# Shaping a nanobody interface against a Pseudomonas HeH/LEM domain-containing protein

The starting design is a 119-residue nanobody modelled against a HeH/LEM domain-containing protein from Pseudomonas. It sits on a surface made mostly of loops, near the beginning of the target sequence.

Target sequence: MELTYSAQTTDFDPDKRYRNPQYFDKPESGVTKVTVVGDWPVVVEAYKAVQIEVDLVEPGGAAETDPAKMGVADLRDWLTAQGIEFDPKASKAEIVKLIPAS

Starting design: EVQLVESGGGLVQPGGSLTLSCAASGFTFSTNWMAWYRQAPGKKRELVAGIDEYGSTDYMDSVKGRFTISRDNAKNSVYLQMNSLRAEDTAVYYCATILLVGGIYKFVWGQGTLVTVSS

Computed backbone of the complex, before any changes:
């Protein structure tokens, strides 16, 4: 299970599982990755100590701008904005090859 | 018991207007972020509009200028005014809030109200 530690009060994603870092006690069992929004070093260090992947995000997270890191839907929109044609049924692996090298 | 009850959905022509209402009970309405989400068939549920306790609003890009979220704390209600409706707005619309229980954020959902935009 993946968790998001955030003190946010708005803009919740229904596909994510949120924890308030101000209530943090110890790492939960069965967690494979955590995302930490903002500066919460106690959460970060506790999960690193149990060798769980930790991803750091600033509050209000900027939209992803690196096309190689985008989800497939965002990557399709990015390619369209660049004027690059692609098969709308192609997998992410296929359309990632269309990203310009420069 | 926490409850959200949507109403106002229906069939409307492109370019038409519709007002959704959501009546809330069982929590302190005036201090909670309230939101409308929608889900079209085969798609993920997506945030359409939100309004915080201070009345500050935010919208997904495709509905800005067409949809208006508002709240009436005296009636424990949140509304979504939908104007200039398009076929792409067809979805089940859900009223939602978030409750913080023991450090865990929990969604509360209404049952949804269907909006169909069709000529």
């Amino acid at each position: 299970m993946e968790l998001t530690y955030s003190a946010q009060t708005t803009d919740f994603d229904p596909d994510k599982r949120y924890r308030n870092p101000q209530y943090f006690d110890k790492p939960e069992s069965g967690v494979t990755k955590v995302t930490v929004v903002g500066d919460w070093p106690v959460v970060v260090e506790a999960y690193k100590a149990v060798q769980i992947e930790v991803d750091l995000v600033e509050p209000g997270g900027a939209a992803e701008t690196d096309p190689a890191k985008m989800g497939v839907a965002d990557l399709r929109d990015w390619l369209t904005a660049q004027g690059i044609e692609f098969d709308p049924k192609a997998s992410k692996a296929e359309i990632v090859k269309l990203i310009p090298a420069s | 018991e926490v409850q959200l009850v949507e109403s106002g959905g229906g069939l409307v022509q492109p370019g038409g207007s519709l007002t959704l209402s959501c009546a809330a009970s069982g929590f302190t309405f005036s201090t909670n972020w309230m939101a409308w989400y929608r889900q079209a068939p085969g798609k993920k549920r997506e945030l359409v509009a939100g309004i915080d306790e201070y009345g500050s609003t935010d919208y997904m890009d495709s509905v800005k200028g067409r949809f208006t979220i508002s709240r009436d704390n005296a009636k424990n209600s949140v509304y979504l005014q939908m104007n200039s409706l398009r076929a792409e707005d067809t979805a089940v619309y859900y009223c939602a809030t978030i409750l913080l229980v023991g450090g865990i954020y929990k969604f509360v959902w209404g049952q949804g109200t269907l909006v169909t935009v069709s000529s």

All structures and binding effects described here are inferred by computation, not observed in experiments. Residues are numbered sequentially along each chain, not by an antibody convention.

The target's Phe12 lies at the centre of the site, surrounded by the binder's Trp33 from CDR1 and Ile98, Tyr105 and Phe107 from CDR3. CDR3 also runs alongside target Tyr18, Arg19 and Asn20 and reaches Tyr23 in a helix. In the binder's framework, Tyr37 hydrogen-bonds to the backbone of target Phe12 and joins Trp109 against target Pro14. Binder Lys44 forms a salt bridge with target Asp15, while binder Leu47 rests against target Asp11.

Each candidate is made from the running best, initially the starting design, and compared with it.

## 1. W33A and G103M

Binder Trp33 covers target Thr10, Asp11 and Phe12, while binder Gly103 shares a backbone hydrogen bond with target Asn20. As a result of W33A and G103M, predicted affinity decreases sharply.

The candidate cannot be placed reliably on the target. Alanine gives up a broad aromatic surface and methionine adds bulk where the backbones meet, so either could be responsible. Neither is kept.

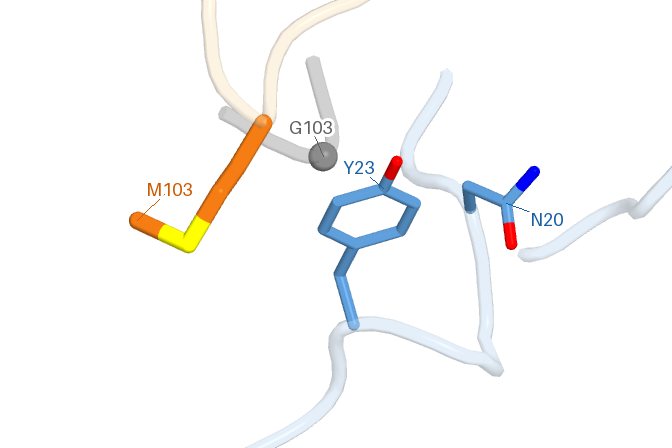
G103M is overlaid on the earlier pose near target Asn20 and Tyr23, with the old residue gray, the new one orange and target residues blue. Each close-up shows one of several predicted models, with close polar atoms joined by dashes; the text goes by what most predictions agree on, which may be fewer bonds.

## 2. G103L and F107N

Here the binder changes at Gly103, beside target Asn20, and at Phe107, which lies against target Phe12, Asp13 and Pro14. The prediction flags G103L with F107N as probably much looser than the running best.

No dependable binding arrangement emerges, and both are dropped. Leucine may crowd the paired backbones, and polar asparagine may be a poor replacement for a phenyl ring, but their effects cannot be separated.

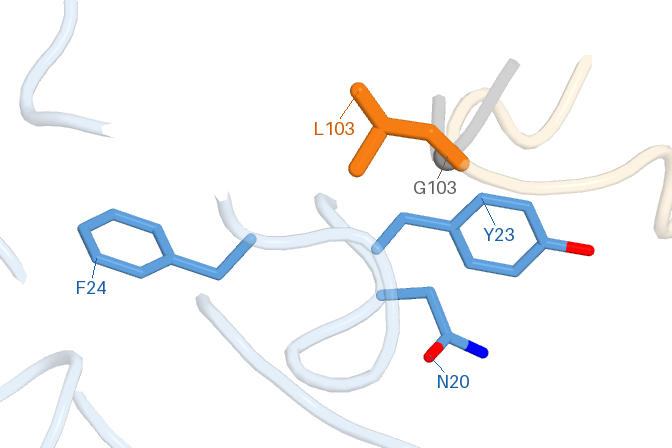
G103L is overlaid on the earlier pose with target Asn20, Tyr23 and Phe24.

## 3. L100I

Leu100, in the binder's CDR3, rests against target Asn20 and Tyr23. Under L100I, the computed affinity moves downward, so leucine stays.

Isoleucine only grazes those two residues. It has the same atoms as leucine but branches closer to the backbone, which suggests that shape matters here as well as hydrophobicity.

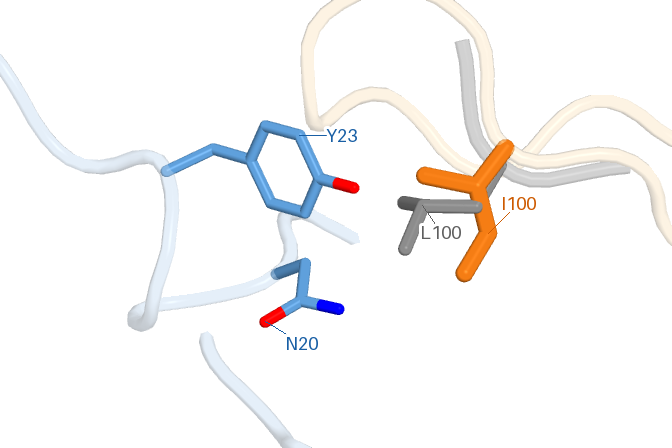
L100I is shown near target Asn20 and Tyr23, with the old binder overlaid on the new pose.

## 4. D58S and G102R

Asp58 in the binder's CDR2 holds a negative charge near target Asp11, and Gly102 in CDR3 just brushes target Tyr23. In the model, D58S with G102R appears to improve binding, and this candidate becomes the running best.

Ser58 hydrogen-bonds to target Asp11, whereas Arg102 still makes only a glancing contact with target Tyr23. Trading charge repulsion for a hydrogen bond is a plausible explanation, although the gain belongs to the pair.

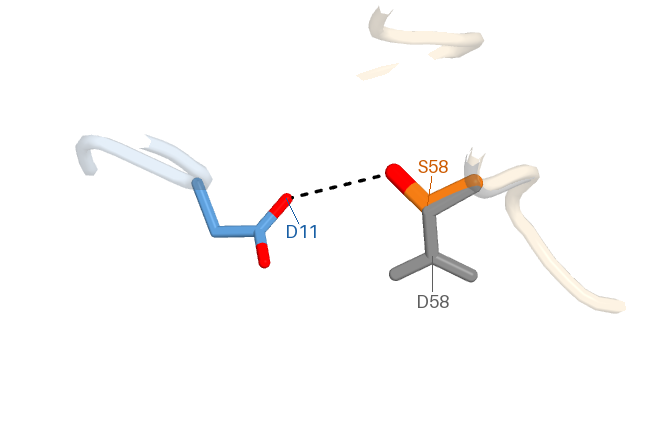
D58S is shown beside target Asp11, with the old binder overlaid on the new pose.

## 5. S58G and F107Y

Binder Ser58 now bonds to target Asp11, and binder Phe107 still covers target Phe12 through Pro14. The predicted affinity of the S58G and F107Y variant, set against the running best, comes out far behind.

Its position on the target is uncertain, and it is set aside. Glycine lacks serine's hydrogen-bonding hydroxyl, while tyrosine adds a hydroxyl where there may be neither room nor a partner for it.

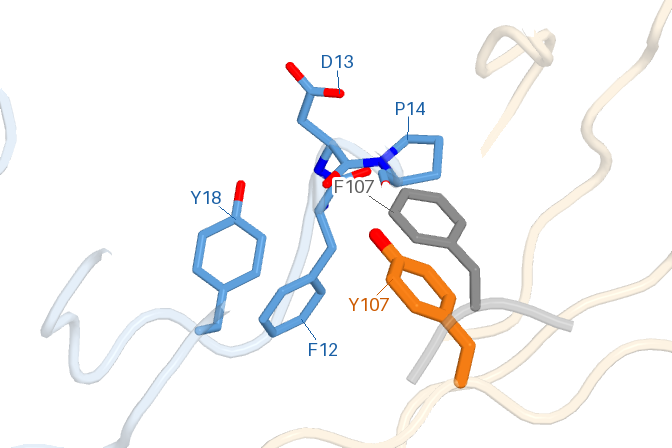
F107Y is shown with target Phe12, Asp13, Pro14 and Tyr18.

## 6. W33N

The indole ring of binder Trp33 spans target Thr10, Asp11 and Phe12. As a result of W33N, modelled affinity falls steeply, and tryptophan is retained.

The model finds no convincing placement. Because this substitution stands alone, the loss traces to position 33, where a small amide probably cannot cover the target loop as a large ring does.

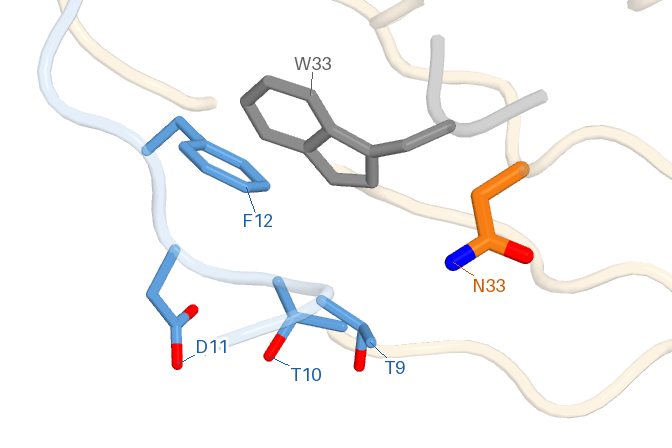
W33N is shown beside target Thr9, Thr10, Asp11 and Phe12.

## 7. F107W

This substitution enlarges the ring of binder Phe107, which meets target Phe12, Asp13 and Pro14. F107W is flagged in the prediction as probably far looser than the running best and is not kept.

The complex is too uncertain for new contacts to be assigned. Aromatic character alone seems insufficient, perhaps because the space suits a single ring.

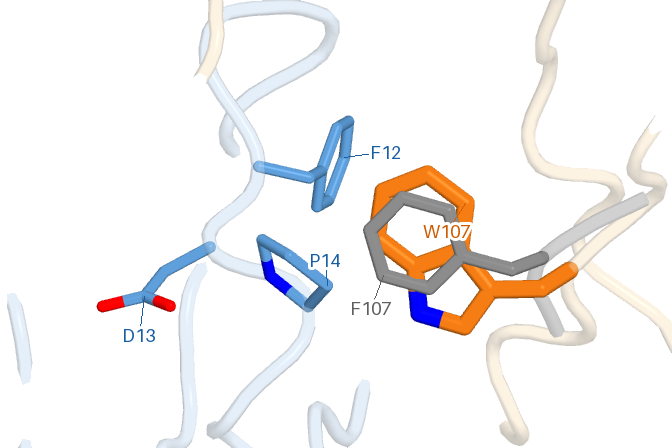
F107W is overlaid on the earlier pose with target Phe12, Asp13 and Pro14.

## 8. S56N and G103A

Ser56 in the binder's CDR2 has no persistent target contact in this model, while binder Gly103 pairs with the backbone of target Asn20. Under S56N and G103A, expected affinity moves sharply downward, and neither is carried forward.

Asn56 finds no lasting partner. Ala103 keeps the backbone bond and even gains contact with target Tyr23, so the contacts do not explain the loss. The loop may need glycine's conformational freedom, but an effect of S56N cannot be excluded.

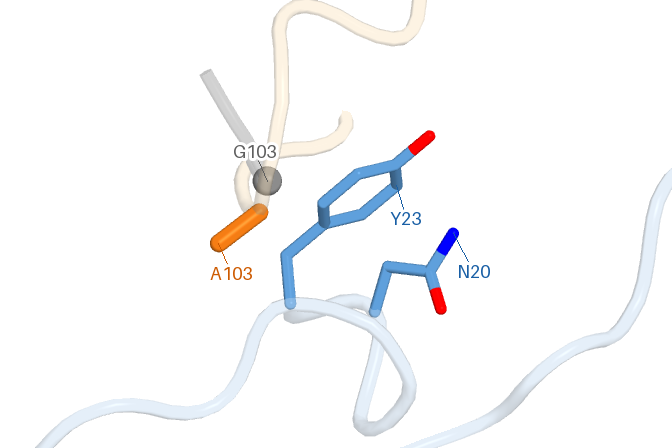
G103A is shown with target Asn20 and Tyr23.

## 9. F107R

A flexible, positively charged side chain replaces binder Phe107 beside target Phe12, Asp13 and Pro14. In the model, F107R appears to impair binding severely, so phenylalanine stays.

No trustworthy pose results, despite the acidic target residues nearby. Together with the other replacements at this position, this points to a need for a nonpolar ring of phenylalanine's size.

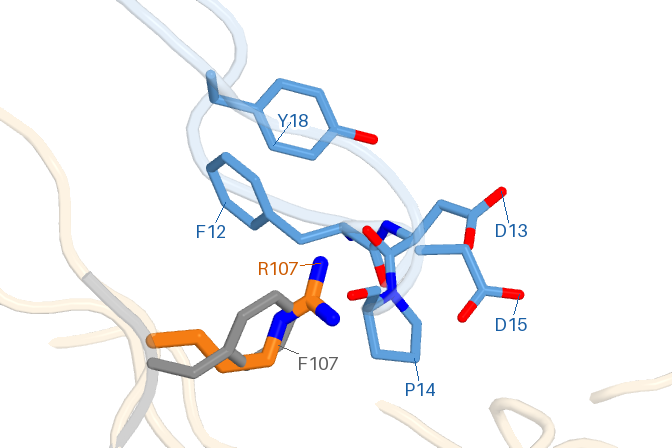
F107R is overlaid on the earlier pose with target Phe12, Asp13, Pro14, Asp15 and Tyr18.

## 10. W33Y and L100I

Binder Trp33 contacts target Thr10 through Phe12, and binder Leu100 contacts target Asn20 and Tyr23. With W33Y and L100I, computed affinity comes out behind that of the running best, which is unchanged.

Tyr33 still lies against target Thr10 and Phe12, and it hydrogen-bonds to the backbone of Asp11. Ile100 only skims target Asn20, and binder Tyr105 loses its hydrogen bond to that residue. L100I is unfavorable alone, so tyrosine's own effect is unclear, though its ring seems better tolerated than asparagine.

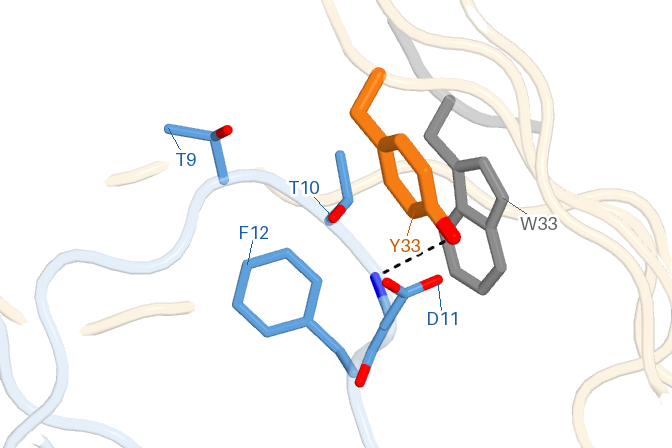
W33Y is shown beside target Thr9, Thr10, Asp11 and Phe12.

## 11. L100G and Y105I

Binder Tyr105 nestles against target Phe12, Tyr18, Arg19 and Asn20. It hydrogen-bonds to the target at Asn20 and the backbones of Ser6, Gln8 and Tyr18, while binder Leu100 covers target Asn20 and Tyr23. As a result of L100G and Y105I, predicted affinity decreases, and both are dropped.

Gly100 has no sustained contact. Ile105 keeps the packing with target Phe12 and Tyr18 and the backbone bond to Tyr18, but loses the rest. The thinner interface at both positions probably accounts for the decline.

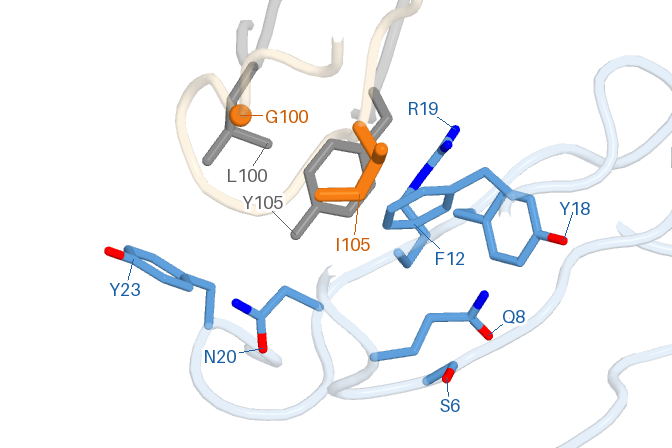
Y105I and L100G are shown with target Ser6, Gln8, Phe12, Tyr18, Arg19, Asn20 and Tyr23.

## 12. I98V and K106D

In the binder's CDR3, Ile98 touches target Phe12, while Lys106 has no regular partner on the target. The prediction flags I98V with K106D as probably indistinguishable from the running best, which stays in place.

Val98 still meets target Phe12, and Asp106 remains unengaged. An even result can mean either two neutral substitutions or two effects that cancel.

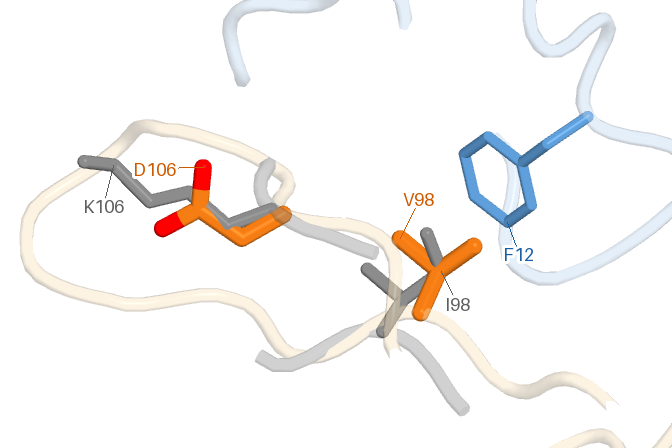
I98V and K106D are shown with target Phe12.

## 13. L100V and Y105D

Binder Leu100 lies against target Asn20 and Tyr23, and binder Tyr105 links target Ser6, Gln8, Phe12 and Tyr18 through Asn20. Under L100V and Y105D, modelled affinity moves far downward, and the candidate is discarded.

It has no well-defined placement. Aspartate would bring a charge against the target's aromatic rings, which is probably costly, and valine may share the shape problem of isoleucine at position 100.

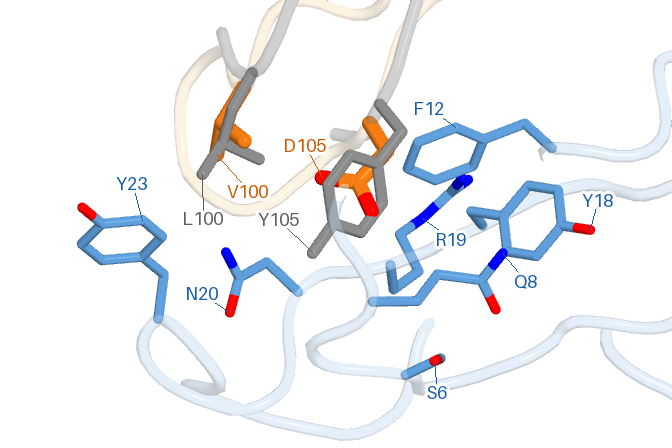
Y105D and L100V are shown with target Ser6, Gln8, Phe12, Tyr18, Arg19, Asn20 and Tyr23.

## 14. I98V

Binder Ile98, next to target Phe12, is now shortened by one carbon with no accompanying substitution. In the model, I98V appears to improve binding, giving a new running best.

Val98 keeps the same contact, so the reason is not evident, although a smaller side chain may let neighboring rings settle better. Comparison with candidate 12 implies that K106D offsets this benefit.

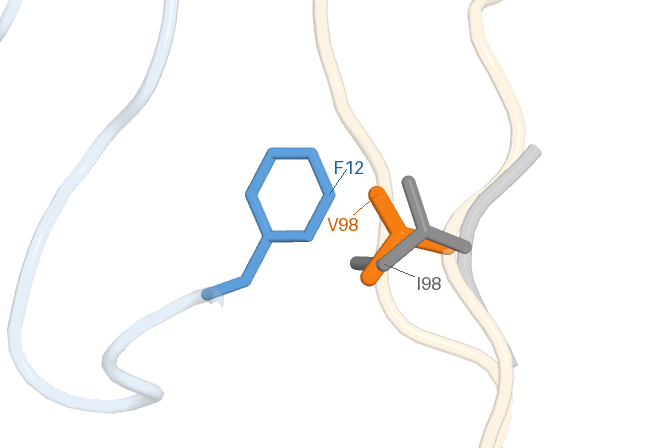
I98V is shown beside target Phe12.

## 15. R102G and K106D

Binder Arg102 lightly brushes target Tyr23, and binder Lys106 makes no consistent contact. The predicted affinity of the R102G and K106D variant, set against the running best, comes out behind, so neither is adopted.

The contacts are essentially unchanged and offer no explanation. Both substitutions make CDR3 more negative, which may be unfavorable near the target's Asp11, Asp13 and Asp15. That reading also fits the apparent cost of K106D in candidate 12.

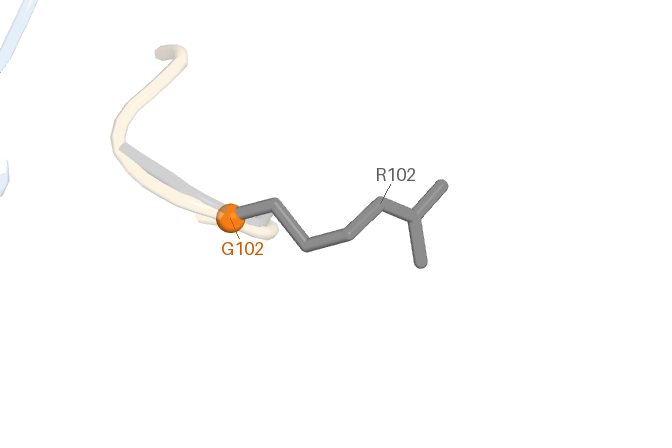
R102G is shown with no target residue close enough to be drawn.

## 16. S56V and K106H

In the model of the current running best, binder Ser56 touches target Val72, while binder Lys106 still lacks a stable contact. As a result of S56V and K106H, predicted affinity increases, and both are carried forward.

Neither Val56 nor His106 engages the target persistently. The contacts therefore leave the gain unexplained, and neither substitution can be credited alone.

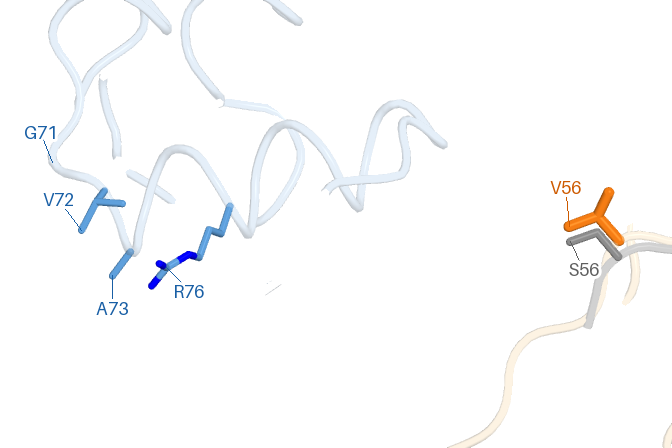
S56V is shown with target Gly71, Val72, Ala73 and Arg76.

## The resulting design and the target's preferences

Candidate 16 is the best overall, carrying S56V, D58S, I98V, G102R and K106H. It is predicted to bind far better than the starting design, and its interface is modelled with confidence.

Final design: EVQLVESGGGLVQPGGSLTLSCAASGFTFSTNWMAWYRQAPGKKRELVAGIDEYGVTSYMDSVKGRFTISRDNAKNSVYLQMNSLRAEDTAVYYCATVLLVRGIYHFVWGQGTLVTVSS

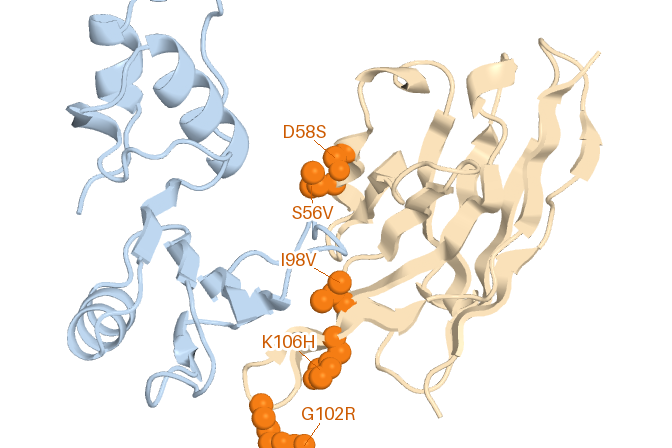
The final complex shows the target in pale blue and the binder in pale orange, with side chains that differ from the start as orange spheres.

The predictions favor a binder that encloses target Phe12 with closely fitted side chains: tryptophan at 33, valine at 98, tyrosine at 105 and phenylalanine at 107. Along target Asn20 and Tyr23, they favor leucine at binder position 100 and probably glycine at 103, although that glycine is never replaced alone. Binder Tyr37, Lys44, Leu47, Ile104 and Trp109 complete the interface, with no alternatives tested.

Near target Asp11, the preferred designs place a small, neutral hydrogen-bond donor at binder position 58. Binder Val56, Arg102 and His106 accompany predicted gains, but their individual roles are unresolved.

The predictions argue against small side chains at 33, larger or more polar ones at 107, and branching near the backbone at 100. More tentatively, they disfavor losing the ring at 105, adding bulk at 103, or bringing negative charge toward this acidic surface.